This site asks a binder to cover exposed hydrophobic side chains while accommodating the threonine hydroxyls and acidic groups that lie right beside them. It belongs to a phosphoribosyltransferase-like protein from Akkermansia glycaniphila, and the binder is a nanobody. All structures here, and all judgments of whether binding rises, falls or holds, are computed rather than measured.

Target sequence: MEIIPYISQESIATRVPMLAKKILNTLGNDETIIAFVLLNGGLWFASDLLRYLPSNYRLESFRVTSYGEGTSSSGAVHWEQNMPAFAGKKVLIIDDVLDTGLTMHTIKNKLLENGAAAVYTVVAVYKQGQRLVNCEADFHAFTAGNDFLVGYGMDYAGQFRNLPYIGRLSL

Starting nanobody: EVQLVESGGGLVQTGGSLRLSCTASGSTLVWRDFGWYRQVPGTQYELVAGIASGGFIAYEDSVKGRFTISRDNAKNTLYLQMNSLKPEDTGMYYCAGKPRLEDSPSWGQGTQVTVSS

Computed backbone of the complex, before any changes:
Amino acid sequence: MEIIPYISQESIATRVPMLAKKILNTLGNDETIIAFVLLNGGLWFASDLLRYLPSNYRLESFRVTSYGEGTSSSGAVHWEQNMPAFAGKKVLIIDDVLDTGLTMHTIKNKLLENGAAAVYTVVAVYKQGQRLVNCEADFHAFTAGNDFLVGYGMDYAGQFRNLPYIGRLSL
Amino acid sequence: EVQLVESGGGLVQTGGSLRLSCTASGSTLVWRDFGWYRQVPGTQYELVAGIASGGFIAYEDSVKGRFTISRDNAKNTLYLQMNSLKPEDTGMYYCAGKPRLEDSPSWGQGTQVTVSS
């Protein structure tokens, strides 16, 4: 197993502030915006990104669990019980990677169904592989092909999330 | 290499029910994005029902309350229970997903569902 560096810590440090300015220019700073962080993967990117956004970007987070390892549909009910009210608010979903789009698509739709006024999306990495749904990111810091990525929140079996760079995993 | 095989399609009257099955072979232990898709004649593929990362379940609006997605990890099988079927549900139904350690999504060959008036 080998980790091949792909996006350096220095590149991340340069790009994230530029992305925050772009987000601010688009979403503004004159109303509350819910910064909805998908954990655990989004933790690293969100921590860097939100430091460059003003205080009207209010942090909320949601833990994405390993639901598919034998859990039932009761997980969908559980996530609804843990959701704060988003009615009438603009929401910015923050995640580490857009891959198939299914997770992002599902969460975006649930927020809109629960009355969010608008939902925007930002990811650290936009993967150019095949989507399983029609789901795009409104903002992204980097693009990648269909390689398996680790670091900066992205994991392999819970490992490597804390790498300060983004690497490609070669098994 | 992962292979997905759908079954359970067929002809059914309006208001009837079908249960689709999708059995996965190969390395299937870590499926995070998995779902049922359909293509009605002359249209693009659309997600019918999916189980996303973290276990979120999504349904296309027109099937909500009528279709139920589920999985049996011991059998490596994804199910779609389709109730109260309408002629608009007619189409080719595909199982598709991306295993966590694979480079690209895998798609089944499809199973035909035909709902007569």
């Amino acid at each position: 197993m080998e980790i091949i560096p792909y996006i350096s810590q220095e590149s991340i440090a340069t790009r994230v502030p530029m992305l925050a300015k772009k987000i601010l220019n688009t979403l503004g700073n004159d109303e509350t915006i819910i910064a909805f962080v998908l954990l655990n993967g989004g933790l690293w990117f969100a921590s860097d990104l939100l430091r460059y956004l003003p205080s009207n970007y209010r942090l909320e987070s949601f833990r994405v669990t390993s639901y598919g390892e034998g859990t039932s549909s009761s997980g969908a009910v559980h996530w609804e019980q843990n959701m704060p009210a988003f009615a009438g608010k603009k929401v910015l979903i923050i995640d580490d990677v857009l891959d198939t789009g299914l997770t992002m698509h599902t969460i975006k739709n649930k927020l809109l169904e629960n009355g969010a006024a608008a939902v925007y999306t930002v990811v650290a990495v936009y993967k150019q592989g095949q989507r399983l749904v029609n789901c795009e990111a409104d903002f992204h810091a980097f693009t990648a092909g269909n390689d398996f990525l680790v670091g900066y929140g992205m994991d392999y079996a819970g490992q490597f999330r804390n790498l300060p760079y983004i690497g490609r995993l070669s098994l | 290499e992962v292979q997905l095989v759908e079954s359970g399609g067929g002809l059914v009257q309006t208001g009837g029910s079908l249960r689709l099955s999708c059995t996965a072979s190969g390395s299937t232990l870590v499926w995070r994005d998995f779902g049922w898709y359909r293509q009605v004649p002359g249209t693009q593929y659309e997600l019918v029902a999916g189980i996303a990362s973290g276990g979120f379940i999504a349904y296309e609006d027109s099937v909500k309350g009528r279709f139920t997605i589920s999985r049996d990890n011991a059998k490596n099988t994804l199910y779609l229970q389709m109730n109260s079927l309408k002629p608009e549900d007619t189409g080719m139904y595909y199982c598709a997903g991306k295993p966590r350690l694979e480079d690209s999504p895998s798609w089944g060959q499809g199973t035909q569902v035909t709902v007569s008036s």

Numbering runs sequentially along each chain, without an antibody scheme, and residues are the nanobody's unless marked as the target's. Initially, CDR2 lies against the target helix bearing L102, T103 and T106, CDR3 reaches target D99, F148 and D155, and framework residues cover target L132. Each variant is compared with the parent sequence, the best design up to that point.

With A to I at position 58 and R to H at position 100, predicted affinity is lower. In the parent sequence, A58 rests on target T106 and R100 forms a salt bridge with target D155. Histidine, shorter and mostly neutral, probably cannot keep that bridge, but the variant has no reliable model.

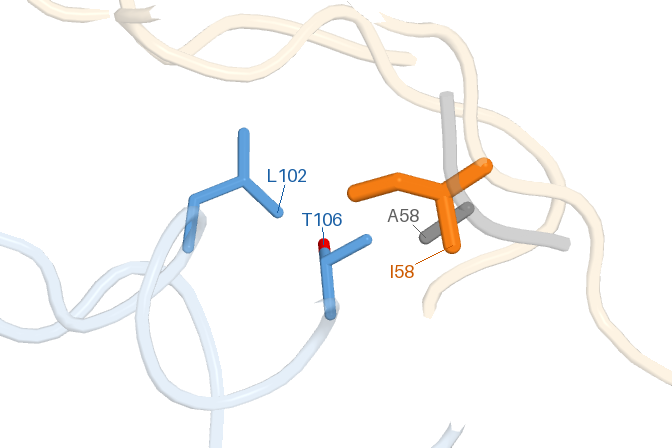
A to I at position 58 near target L102 and T106, with the old side chain gray, the new one orange and target residues blue. The close-ups each come from a single predicted structure, whose polar contacts are dashed; the text counts only contacts that most of the models share.

Substituting K to D at position 98 and L to P at position 101 is strongly disfavored by the calculation. These CDR3 residues normally pair with target D99 and cover target F148 and Y156, respectively. The new arrangement is uncertain, though aspartate could repel target D99 and proline could distort the loop.

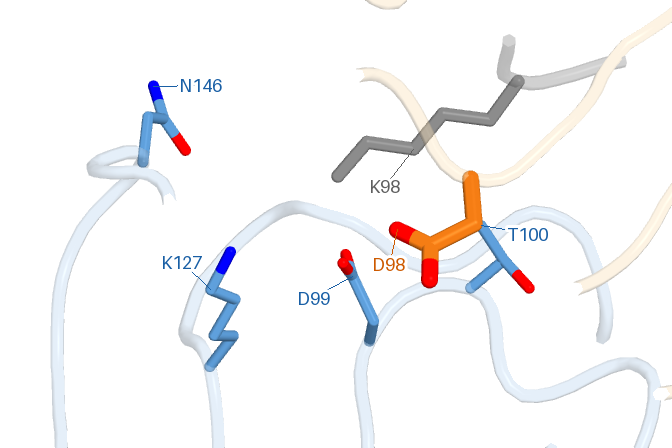
K to D at position 98, with target D99, T100 and K127.

F to L at position 56, together with D to A at position 103, gives much higher predicted affinity, and this becomes the parent sequence. In CDR2, L56 keeps the ring's contacts with target F62, T106 and I107 but not W79, while residue 103 stays peripheral. Leucine may fit the hydrophobic patch more easily, or shedding a negative charge may suit this acidic site.

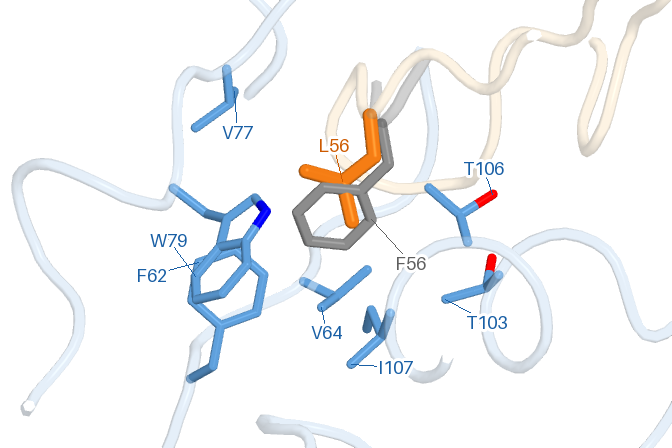
F to L at position 56 among target F62, W79, T106 and I107.

After L to V at position 56 and P to H at position 105, predicted affinity is much lower. No dependable structure emerges. Valine may be too short to reach target F62 and I107 as leucine does, and histidine replaces a nonpolar ring lying on target L132.

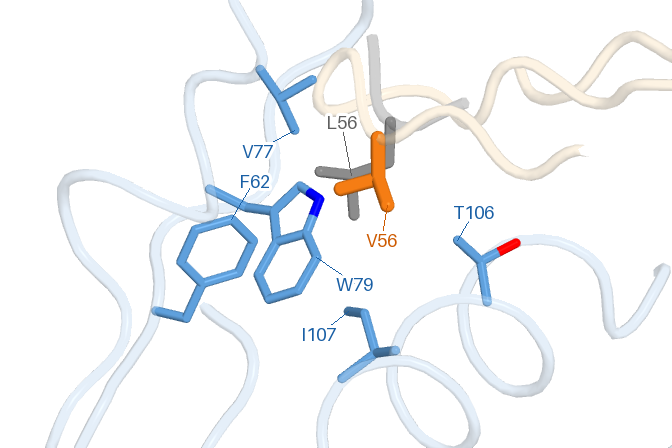
L to V at position 56, facing target F62, T106 and I107.

Pairing D to S at position 33 with L to I at position 101 lowers predicted affinity. In CDR1, D33 hydrogen-bonds to target T100 and T103, whereas serine reaches only the former. Residue 101 moves from target Y156 to F148. Either change might outweigh a new hydrogen bond from K98 to target N146.

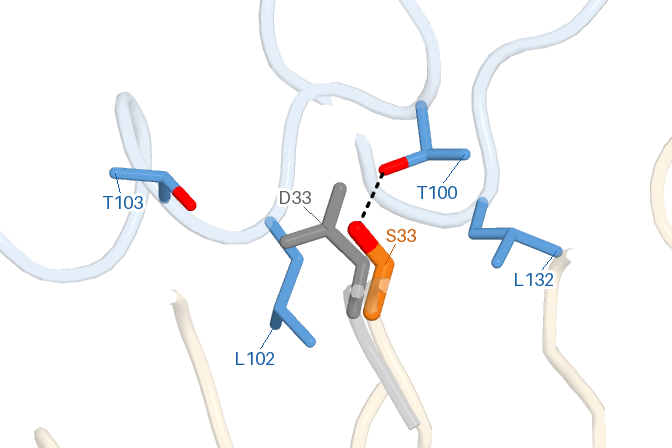
D to S at position 33 beside target T100, L102 and T103.

The variant with G to R at position 55 and L to N at position 56 is strongly disfavored by the calculation. It cannot be placed reliably. Arginine adds bulk where glycine skims target G75 to V77, and asparagine would offer a polar amide to leucine's hydrophobic patch.

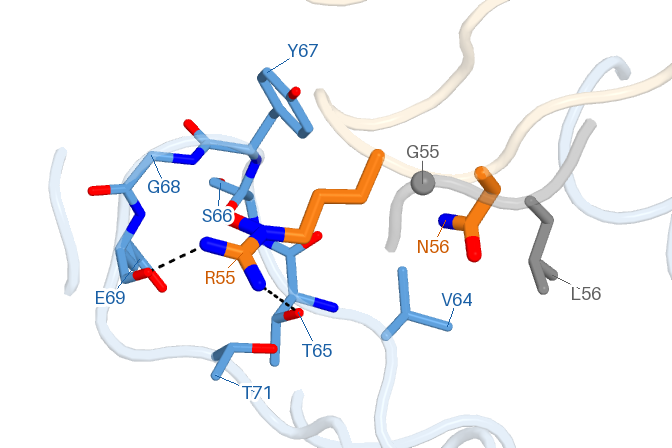
G to R at position 55 and L to N at position 56, with target V64 through E69.

For D to F at position 33 and L to M at position 101, predicted affinity is much lower. The binding geometry is unresolved, but phenylalanine cannot supply aspartate's hydrogen bonds to the target threonines. Whether methionine keeps leucine's contact with target Y156 is unknown.

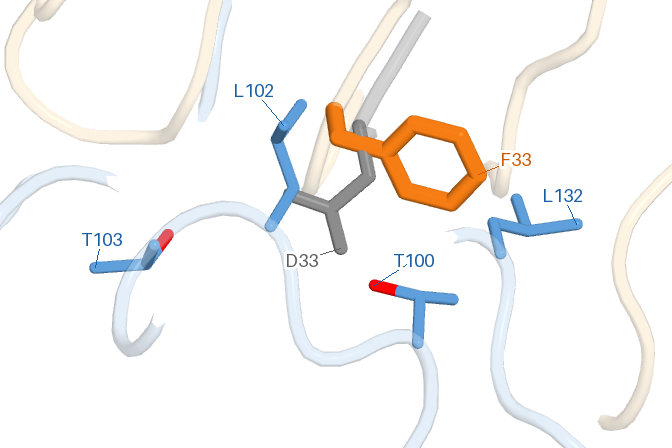
D to F at position 33 near target T100, L102 and T103.

Changing I to L at position 51 and G to D at position 97 sends predicted affinity much lower. Both original residues only graze the target. L51 gains target Y67 and CDR3 adds contacts, yet framework W107 leaves target L132. The contacts explain this poorly; a carboxylate may be hard to accommodate at the base of CDR3.

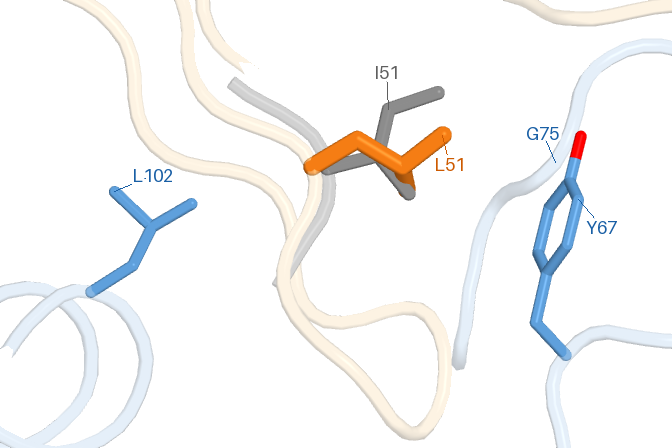
I to L at position 51, with target Y67, G75 and L102.

G to K at position 50 with S to N at position 104 is heavily disfavored by the calculation. G50 just meets target L102, and S104 brushes target Q130 and N146. Lysine could crowd the target helix, although there is no trustworthy complex to confirm it.

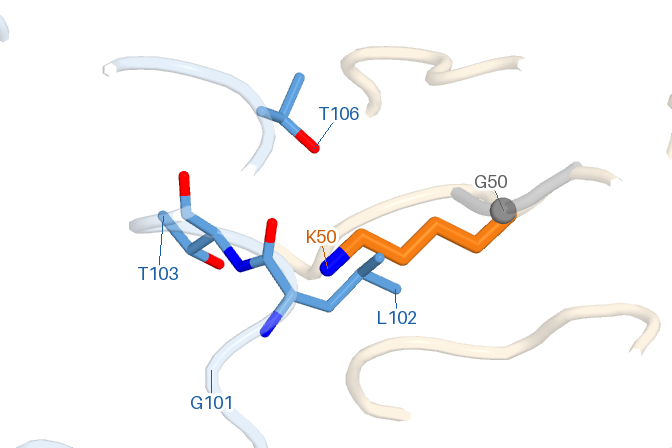
G to K at position 50, overlaid on the parent's pose near target L102, T103 and T106.

Combining A to D at position 96 and R to Q at position 100 makes predicted affinity much lower. Both positions go from marginal to closer contact, D96 with target L132 and Q100 with target F148 and Y156. However, the nanobody shifts: D33 and L47 lose target L102, and S53 loses its backbone hydrogen bond to target T103. The weakened hold on the helix may be the greater cost.

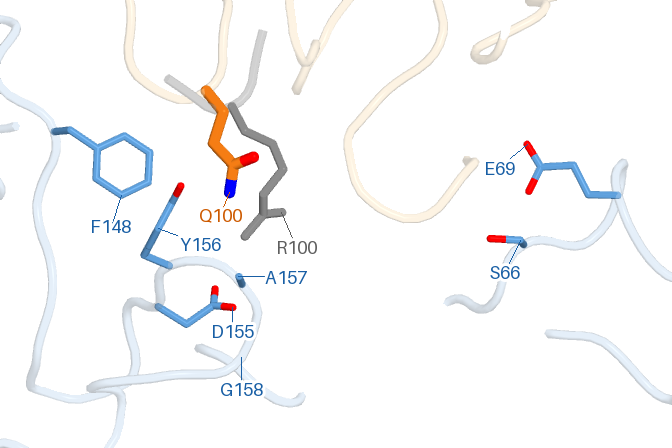
R to Q at position 100 near target F148, D155 and Y156.

With F to L at position 34 and S to H at position 104, predicted affinity is essentially unchanged, and the parent sequence stays. Before and after, these positions only skim the target, at L102 and around N146. A new salt bridge from R32 to target D99 brings no evident net gain.

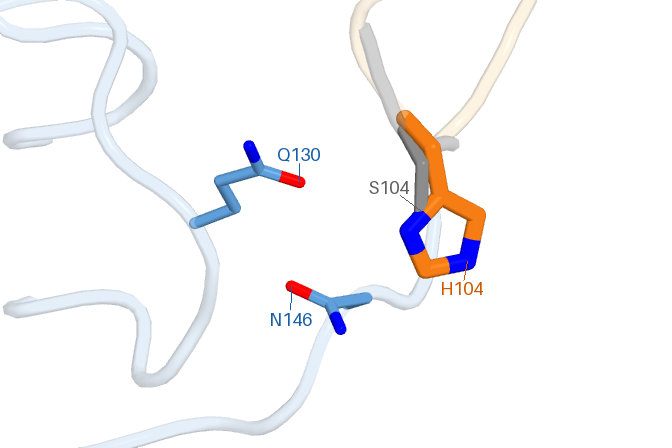
S to H at position 104 beside target Q130 and N146.

Introducing D to I at position 33 and G to R at position 54 is strongly disfavored by the calculation. The variant's placement is uncertain. Isoleucine cannot make aspartate's side-chain hydrogen bonds, and arginine may not fit where the G54 backbone bonds to that of target T65.

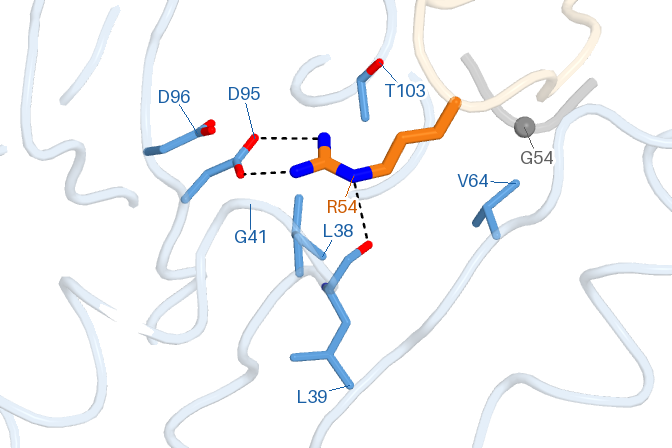
G to R at position 54 among target L38, V64, D95 and D96.

F to M at position 34 plus A to D at position 52 yields lower predicted affinity. Residue 34 remains marginal. Like alanine, D52 lies on target L102, and it adds a hydrogen bond to target T103. But the backbone bonds from S53 and G54 disappear, along with L47's contact with target L102, suggesting that one new bond unsettles several neighbors.

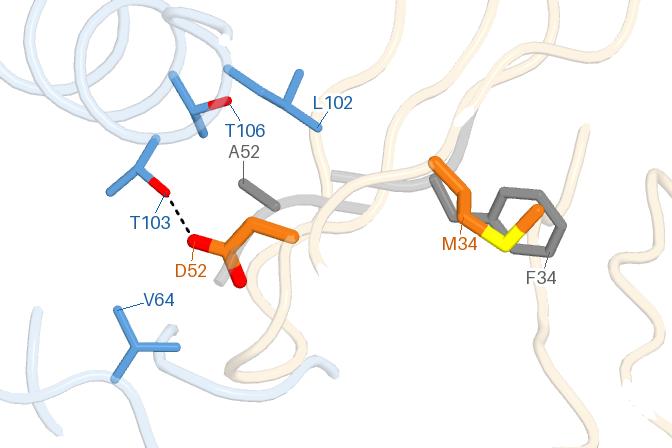
A to D at position 52 and F to M at position 34, with target L102 and T103.

With S to R at position 53 and S to K at position 104, predicted affinity is higher, and both substitutions enter the parent sequence. R53 gives up serine's side-chain hydrogen bond to target T103, keeps the backbone one and reaches target V64. K104 settles against target N146, while R100 gains target E69 and L101 gains target A157. Longer reach and positive charge may both help.

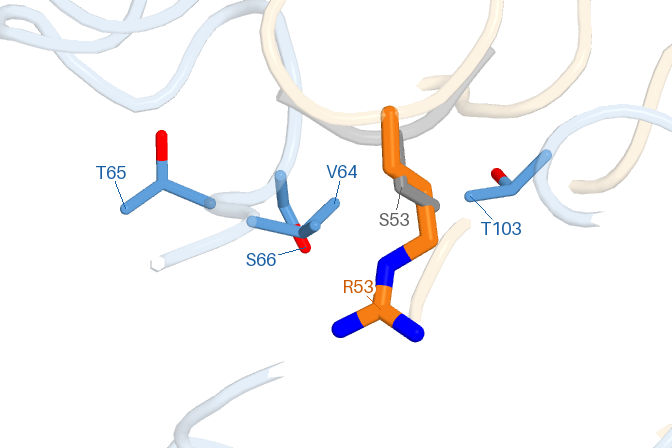
S to R at position 53 near target V64, T65 and T103.

Substituting R to F at position 100 and P to I at position 105 leaves predicted affinity much lower. F100 trades salt bridges with target E69 and D155 for contact with target F148 and Y156. I105 extends proline's contact with target L132 to Q130 and R131. The added packing apparently cannot offset the lost bridges and the lost backbone bonds from R53 and I57 to target T103 and K110.

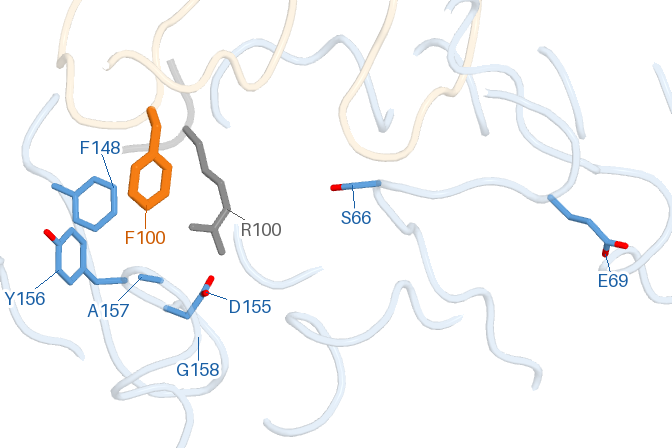
R to F at position 100 among target E69, F148, D155 and Y156.

A to F at position 58, combined with R to F at position 100, is disfavored by the calculation. F58 spreads beyond target T106 to H105 and N109, and F100 again exchanges salt bridges for aromatic neighbors. L47 loses target L102, and G54 and I57 lose their backbone bonds, so the extra bulk may disturb how CDR2 sits.

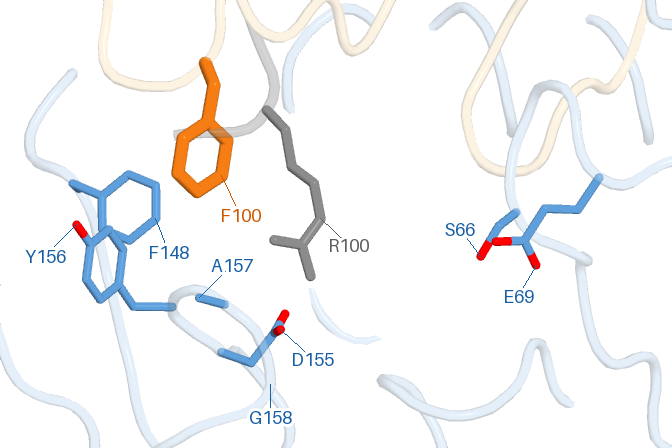
R to F at position 100, with target S66, E69, F148 and D155.

For K to G at position 104 and P to I at position 105, predicted affinity is much lower. Glycine abandons target N146, while I105 again spans target Q130 to L132. Both I105 variants lose L47's contact with target L102 and R53's backbone bond to target T103. This hints that proline helps position the nanobody, though neither variant isolates it.

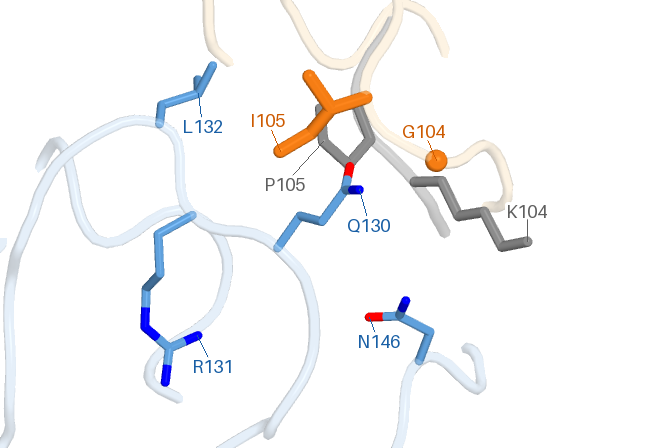
P to I at position 105 and K to G at position 104 near target Q130, L132 and N146.

V to I at position 30 with K to L at position 98 is favored by the calculation, and both are kept. In CDR1, residue 30 moves from target G68 to E69. L98 gives up lysine's salt bridge to target D99 but lies against D99 and T100, and the A103 backbone gains a hydrogen bond to target K127. Leucine may fill this space without the cost of burying a charge, although I30 could contribute too.

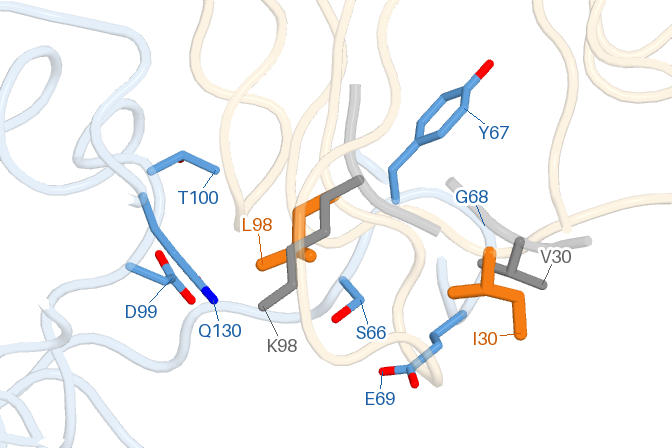
K to L at position 98 and V to I at position 30, with target G68, E69, D99 and T100.

This variant is the best overall, with much higher predicted affinity than the start. It carries I30, R53, L56, L98, A103 and K104.

Final nanobody: EVQLVESGGGLVQTGGSLRLSCTASGSTLIWRDFGWYRQVPGTQYELVAGIARGGLIAYEDSVKGRFTISRDNAKNTLYLQMNSLKPEDTGMYYCAGLPRLEAKPSWGQGTQVTVSS

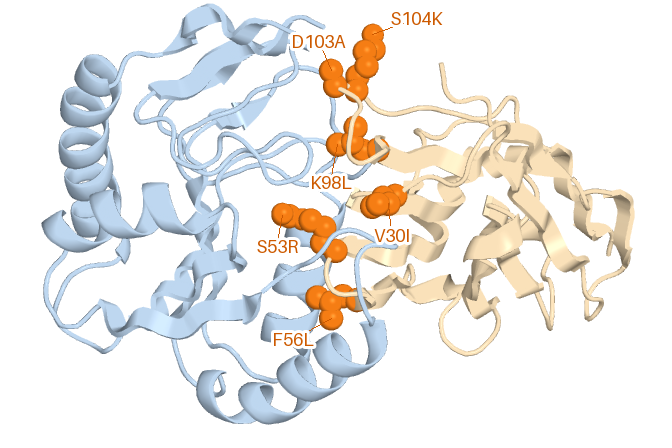
The final complex, with the target pale blue, the nanobody pale orange and side chains that differ from the start as orange spheres.

The predictions favor a binder that keeps CDR2 seated on the target helix, with small residues at 50, 52, 54 and 58, leucine at 56, and backbone hydrogen bonds from 53, 54 and 57 to target T103, T65 and K110. They favor D33 for bonding to target T100, leucines at 98 and 101, L47 over target L102, and Y37, P105 and W107 around target L132. Arginine suits 53 and 100, which in the final model pair with target D95 and with target E69 and D155, respectively. The calculation argues against new acids at 52 and 96 to 98, hydrophobic replacements for D33, and bulk that adds contacts at the expense of backbone bonds. Because the substitutions come in pairs, each single-position preference remains an inference.